Researcher: The target is the stage 0 sporulation protein A homolog from Ruminiclostridium cellobioparum.

Target sequence: MSDIIKILIVEYDPDFAFLIKQQLSKEPDFNCIGIASNYADAIKLANVYMPHVVIMDLNLSLSEFEGVEISREIRIKTGAKVIILTSLESEGIVEYAAKRAFAADCLLKSQFSILCSTVRYVANGTTPHQLLIRKLILEDLSNAERNIFDMIIGKKIGIKSSNKTISNQKTSILKKLGLKNTKELIKLMG

Starting minibinder: MPYYERWPGYDPEEAKKFFDYYYKELKKHGFSDEEIDELFEKIVRYGLSIKFARAIVENKLKQ

The predicted pose of the binder on its target:
């Protein structure tokens, strides 16, 4: 008997919310724990129910950036894997959103037919898309910053740098990734 | 361009049958032209399949 996958839907458009829920309800191993149409409700439901997967529509408002920031906050607070839904957009906007949100995958709304398989794939492990997105997130780190990053997540030991240099590099990494502290970094990237 | 010429992956004649039929049904159900146009625009803009487009429209007709 497979484990139940808890899913939160964050979707402002009631037609798409209906469609997503209809698709998910066909799967006996899925539990849609809620549908949020705004920022406060999304955070509240995620914190209360601790979903494994969040399906996030980027266009909750006039700015796609609000959906990205909500995804990021939910990911940091709960550890939930985030699947970003988007429309037919430029490659650059999708890349930015996936990197900024630490996304597990991205889907176009035209790809609803593979939504359920994507949810299951994301919930059950590390995926090639996750590894690619990780590589993109880290590409802006310098070689020195990468060494300290690897130390923080436990992949490297014996770094010969002063405490001041290590502290400065930690600050730089956190600023580049938009994170508050190394605890968040380890939770998202470790 | 009309909706039926902009629906990805569908022959315009087939698409026109879908949109013409559901336009009439939605009008009968009390939807304004503006509401119907907004709904059909979503269908073509996001490239929804006829299966998913029908699911949305039929849900509206149940209300």
């Amino acid at each position: 008997m497979s484990d139940i996958i808890k899913i939160l839907i964050v979707e402002y458009d009631p037609d798409f919310a209906f469609l997503i829920k209809q698709q998910l309800s066909k799967e006996p191993d899925f539990n849609c724990i809620g549908i949020a149409s705004n920022y406060a409700d999304a955070i509240k439901l995620a914190n209360v129910y601790m979903p494994h997967v969040v399906i996030m529509d980027l266009n909750l408002s006039l700015s796609e950036f609000e959906g990205v920031e909500i995804s990021r906050e939910i990911r940091i607070k709960t550890g939930a894997k985030v699947i970003i839904l988007t429309s037919l957009e430029s490659e650059g906007i999708v890349e930015y959103a996936a990197k900024r949100a630490f996304a597990a995958d991205c889907l176009l709304k035209s790809q609803f037919s593979i939504l359920c398989s994507t949810v299951r794939y994301v919930a059950n492990g590390t995926t090639p898309h996750q590894l690619l997105i990780r590589k993109l997130i880290l590409e802006d780190l310098s070689n020195a910053e990468r060494n300290i990053f690897d130390m923080i997540i436990g992949k490297k030991i014996g770094i010969k740098s002063s405490n001041k240099t290590i502290s400065n590099q930690k600050t730089s990494i956190l600023k580049k990734l938009g994170l508050k502290n190394t605890k968040e970094l380890i939770k998202l990237m470790g | 361009m009309p909706y039926y010429e902009r629906w990805p992956g569908y022959d315009p004649e087939e698409a026109k049958k879908f949109f013409d039929y559901y336009y009439k049904e939605l009008k009968k159900h009390g939807f304004s032209d503006e509401e119907i146009d907004e709904l059909f625009e979503k269908i073509v803009r996001y490239g929804l399949s006829i299966k998913f487009a029908r699911a949305i429209v039929e849900n509206k007709l149940k209300q």

Modeller: All structures and effects here come from computation, not from experiment.

Researcher: Would K42H with I56Y make the binder bind any differently from the template, our best design so far?

Modeller: Yes, more weakly, by prediction. Binder K42, in helix 2, lies against target D13 and F16 and forms salt bridges with D13 and D15. I56, in helix 3, rests on target D15 and L19. The mutant has no reliable placement. Histidine is shorter than lysine and mostly neutral, and tyrosine may crowd the site, so either could be responsible.

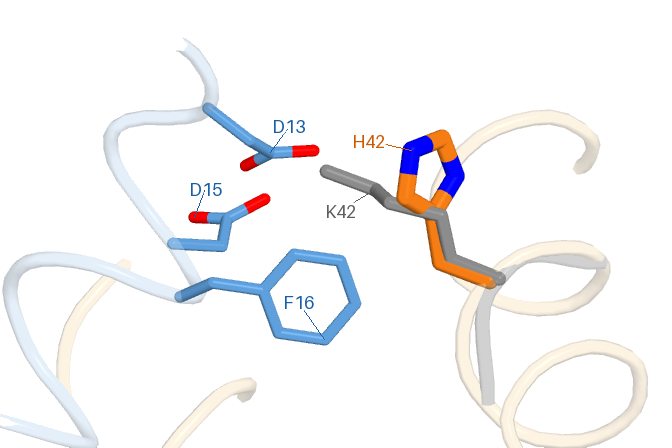
K42H overlaid on the template's pose by target D13, D15 and F16, with the old side chain gray, the new orange and the target blue. In every panel, a dashed line is a polar contact in that particular model; some don't hold up in repeat predictions, and the text doesn't count them.

Researcher: How would F31Y change the interaction?

Modeller: It likely wouldn't. Neither ring makes lasting target contact from this binder loop, and the template keeps F31.

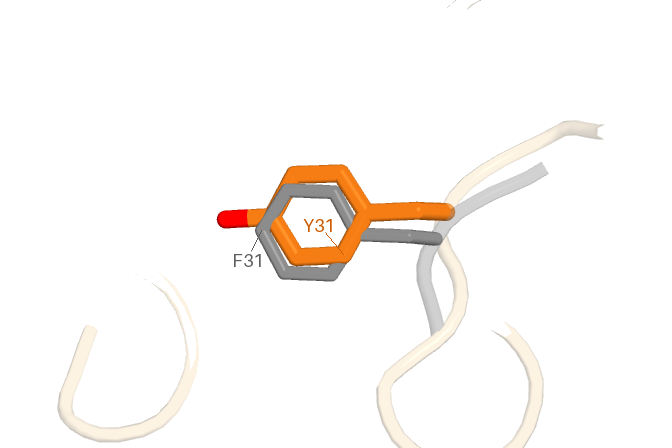
F31Y, with no target residue close enough to draw.

Researcher: Is binding impaired by K42L alone?

Modeller: Yes, it is predicted to be, and the docking becomes uncertain. Leucine is hydrophobic enough for target F16 but cannot pair with D13 and D15, which suggests that lysine's charged tip matters.

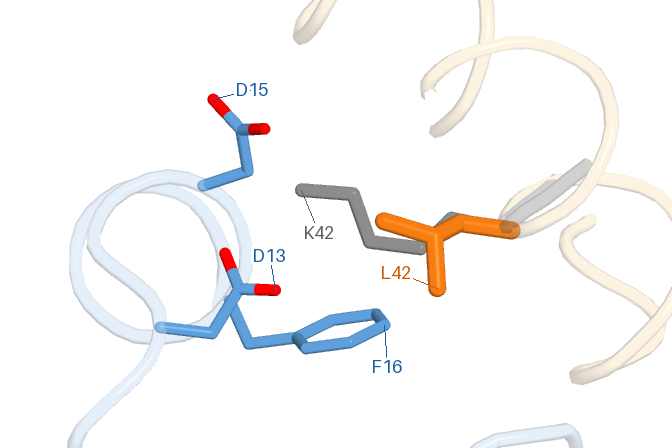
K42L overlaid on the template's pose by target D13, D15 and F16.

Researcher: Do A55L and I56Y make this a weaker binder?

Modeller: Yes, weaker in the model, with no dependable pose. Binder A55, in helix 3, only grazes target F18, L19 and Q22, while I56 sits against D15 and L19. Enlarging both may overfill the space around L19. I56Y has appeared in another weakened mutant, so I can't single out the leucine.

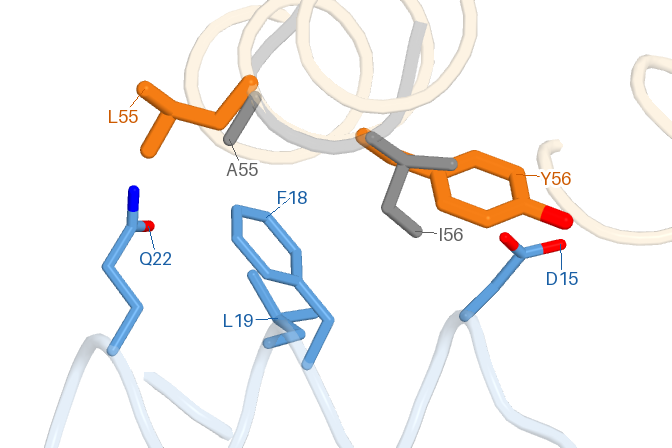
A55L and I56Y overlaid on the template's pose by target D15, F18, L19 and Q22.

Researcher: Do F52I and I56K give a better or a worse binder?

Modeller: A worse one is predicted, without a settled placement. Binder F52, in helix 3, nestles among target L19, Q23, F112 and S113, and isoleucine offers less surface. Lysine at 56 might reach target D15, but it also brings charge beside hydrophobic L19. Either could hurt.

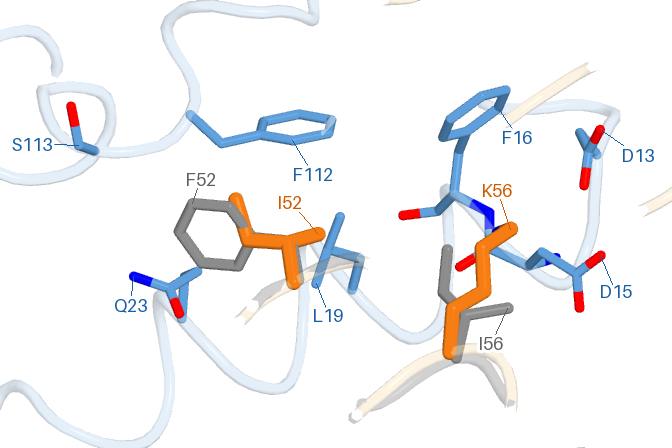
F52I and I56K overlaid on the template's pose by target D15, L19, Q23 and F112.

Researcher: Would L39P with L48E alter binding?

Modeller: Yes, it is expected to weaken, and no trustworthy pose emerges. Binder L39 just brushes target D15, but proline could disrupt helix 2. L48, in a loop, leans on target F16 and F112, poor neighbours for a charged glutamate. The two effects can't be separated.

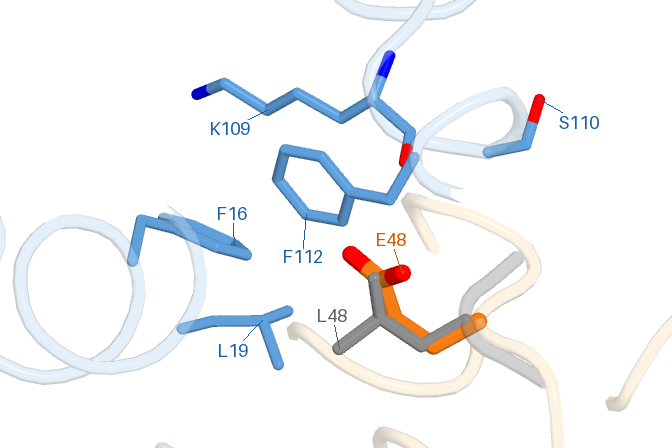
L48E overlaid on the template's pose by target F16, L19 and F112.

Researcher: How would F52I by itself change the interaction?

Modeller: It would weaken it, the predictions say, again leaving the placement unresolved. Being hydrophobic is apparently not enough here. The broad ring probably spans the gap between target L19 and F112 better than a short, branched side chain.

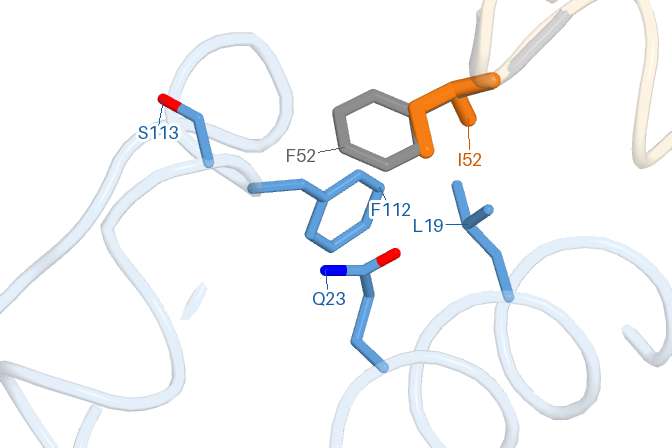
F52I overlaid on the template's pose by target L19, Q23, F112 and S113.

Researcher: Is binding impaired by K42R with K51E?

Modeller: Yes, in the model, and the pose is unreliable. Arginine keeps a positive charge for target D13 and D15, and glutamate should relieve the repulsion between binder K51, in helix 3, and target K26. Charge alone therefore doesn't explain this. Arginine's bulkier tip may fit poorly, but it isn't tested separately.

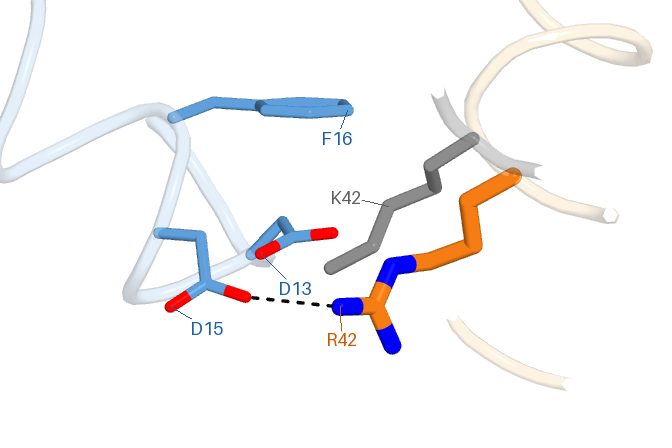
K42R beside target D13, D15 and F16.

Researcher: Does A55I make this a weaker binder?

Modeller: No, a far stronger one by prediction. Where alanine hardly reaches the target helix, isoleucine packs against its F18 and L19. It probably fills a hydrophobic gap, burying more surface. This mutant becomes the template.

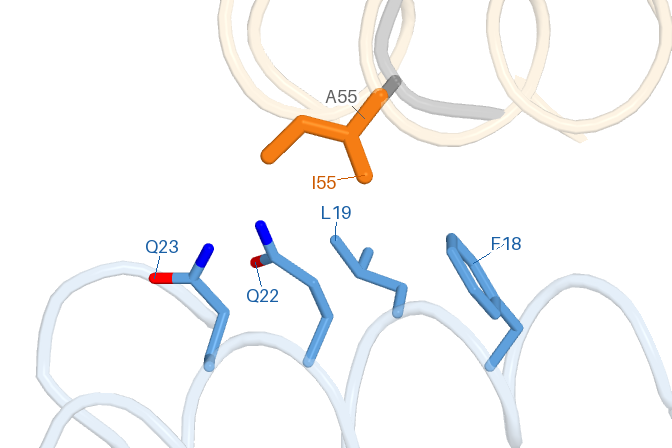
A55I beside target F18, L19, Q22 and Q23.

Researcher: Do G47L and K60I give a better or a worse binder?

Modeller: A much worse one is predicted, with no credible docking. Binder G47 skims target S110 from a loop that may need glycine's small size or flexibility. K60, in helix 3, has a salt bridge to target D15 that isoleucine cannot make. Both could contribute.

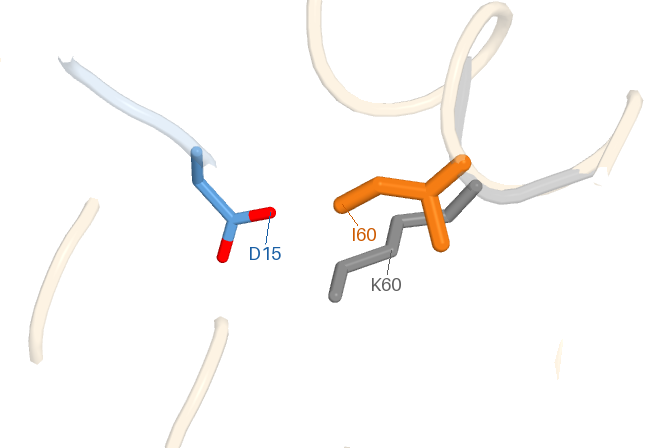
K60I overlaid on the template's pose by target D15.

Researcher: Would G47N with I55Q change how it binds?

Modeller: Yes, computed binding is far weaker. Asparagine grazes target S110 as glycine does, while polar Q55 keeps target L19 but loses F18. Binder Y46, in helix 2, also loses its hydrogen bond to target D13 and its backbone hydrogen bond with S110. Binder L48 trades L19 for F16 and F112, and K42 gains packing on F16. The interface seems to shift, though neither substitution can be blamed alone.

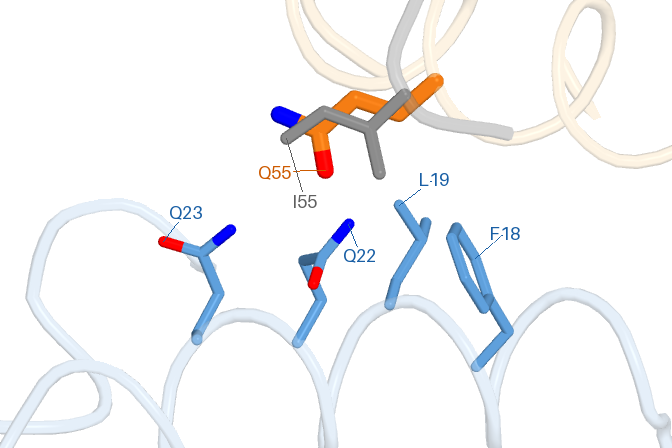
I55Q beside target F18, L19, Q22 and Q23.

Researcher: How would E34K change the interaction?

Modeller: Probably not appreciably. The charge reverses at a helix 2 position with no persistent target contact before or after. The template keeps E34.

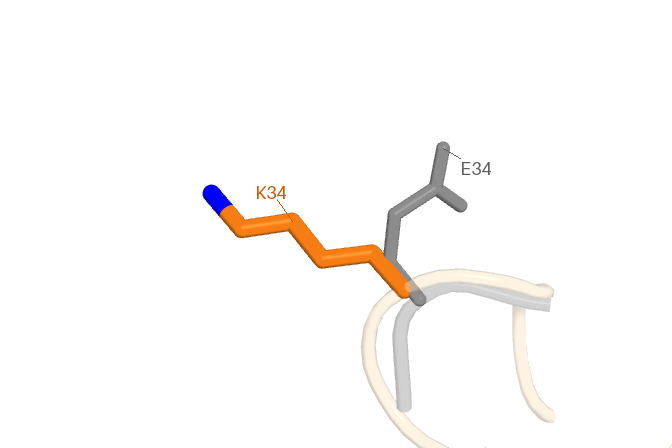
E34K, with no target residue close enough to draw.

Researcher: Is binding impaired by K60R with K62N?

Modeller: Not at all; it is predicted to improve. Binder R60 retains the salt bridge to target D15, while position 62, near the end of helix 3, has no stable contact either way. Arginine's broad charged group may engage the aspartate better, but the credit can't be assigned. Both substitutions enter the template.

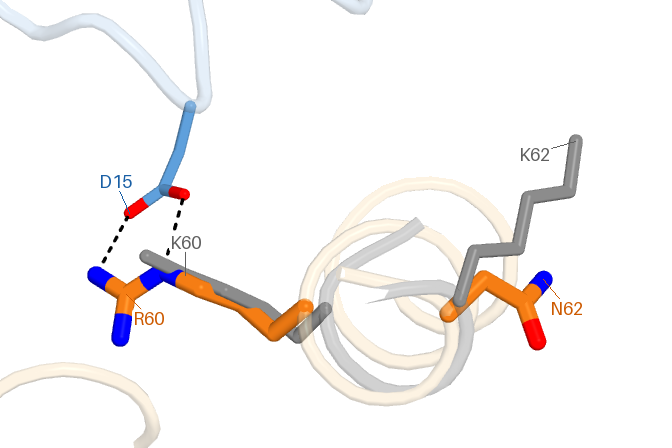
K60R and K62N, with target D15.

Researcher: Do Y10H and S49A make this a weaker binder?

Modeller: No, a stronger one in the model, and both join the template. Neither binder loop position contacts the target consistently, before or after, so the contacts don't explain the gain.

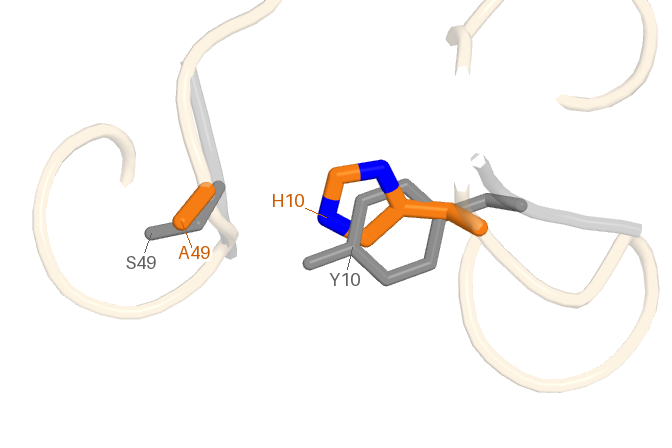
Y10H and S49A, with no target residue close enough to draw.

Researcher: Do Y4W and E34K give a better or a worse binder?

Modeller: Neither; predicted binding stays comparable. Binder position 4, in a loop, and position 34 both remain without lasting target contacts. An unfavourable approach between binder E38 and target D15, both negative, disappears without evident benefit. The template is unchanged.

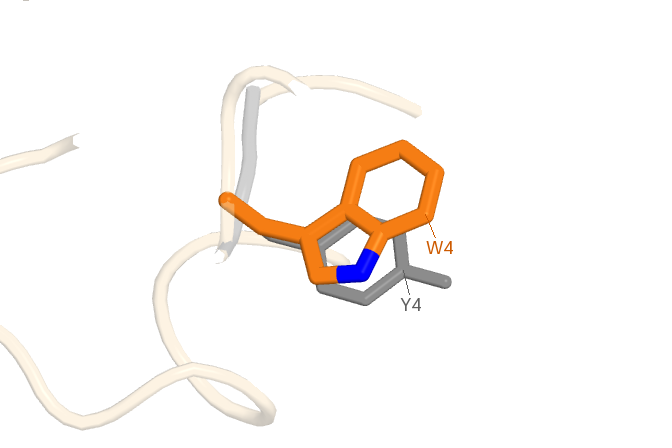
Y4W, with no target residue close enough to draw.

Researcher: Would I55W leave it binding any differently?

Modeller: Yes, it is expected to bind far more weakly. Binder I55 fits against target F18, L19 and Q22, whereas the tryptophan mutant has no convincing placement. The gap that alanine underfills is probably too small for a double ring.

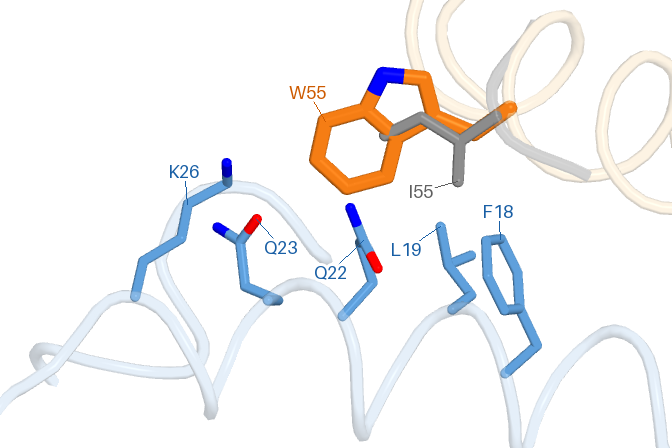
I55W beside target F18, L19, Q22, Q23 and K26.

Researcher: How would L39A with Y46R change the interaction?

Modeller: It would weaken it greatly, by prediction, leaving the pose uncertain. Binder Y46 lies against target F16, L60 and K109, and hydrogen-bonds to D13 and, backbone to backbone, S110. Arginine removes the ring and could put positive charge near K109. L39 only brushes target D15, but shrinking it might loosen the binder's fold, so the cause isn't isolated.

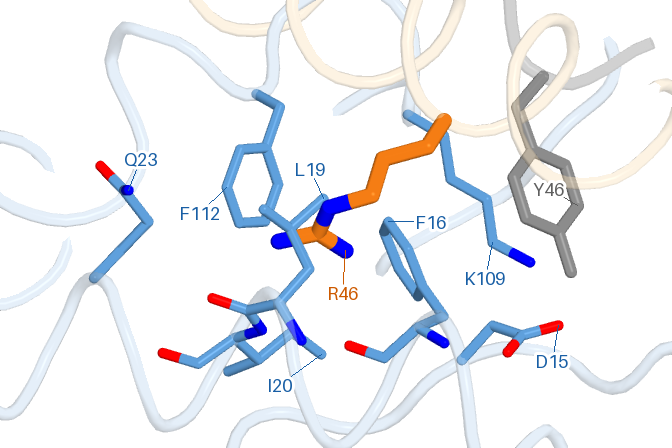
Y46R overlaid on the template's pose by target F16, L19, K109 and F112.

Researcher: Is binding impaired by F31Y in the present template?

Modeller: No, it is preserved in the model. This loop position still makes no regular target contact. Binder E38 again loses its close approach to target D15, without apparent gain, and the template keeps F31.

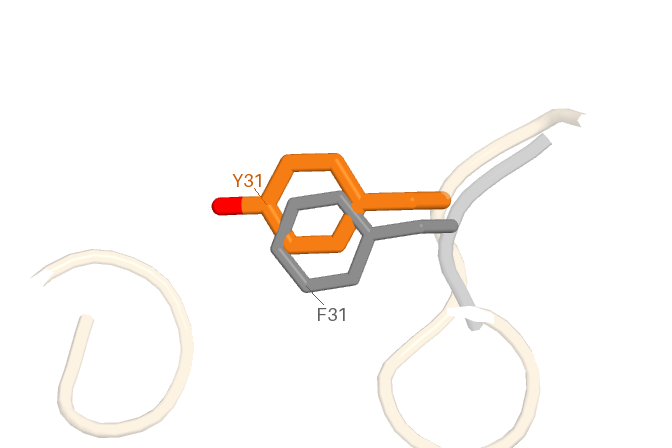
F31Y in the present template, with no target residue close enough to draw.

Researcher: Which design is best overall?

Modeller: The template carrying Y10H, S49A, A55I, K60R and K62N. It has a confidently modelled interface and is predicted to bind far better than the starting design.

Final sequence: MPYYERWPGHDPEEAKKFFDYYYKELKKHGFSDEEIDELFEKIVRYGLAIKFARIIVENRLNQ

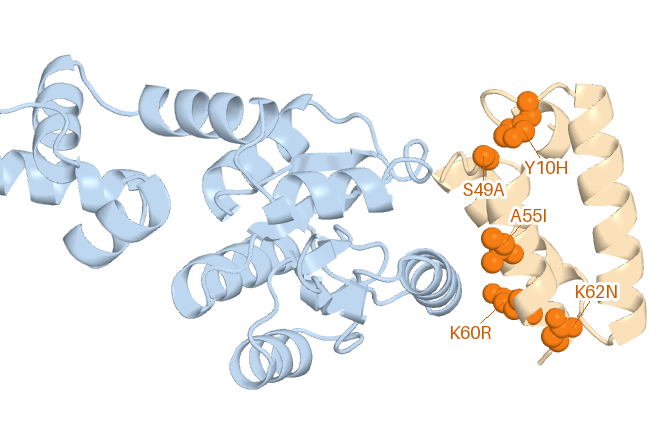
The final complex, with the target pale blue, the binder pale orange and side chains that differ from the start as orange spheres.

Researcher: What does this target want from a binder?

Modeller: The predictions favour well-fitted hydrophobic side chains flanked by positive charges. Binder F52 supplies an aromatic ring against target L19 and F112. Position 55 favours a medium-sized hydrophobe, isoleucine, against F18 and L19, with I56 also on L19 and N59 on F18. Binder K42 pairs with target D13 and D15, and R60 with D15. Y46 combines ring packing on F16 with hydrogen bonds to D13 and S110.

Single substitutions argue against leucine at binder position 42, isoleucine at 52, and either alanine or tryptophan at 55. Paired ones suggest, less firmly, keeping Y46, G47, L48, I56 and the positive charge at 60. The tested changes at 4, 31 and 34, outside the interface, make little predicted difference, though the gain from Y10H with S49A shows that positions without steady contacts can still matter in the model.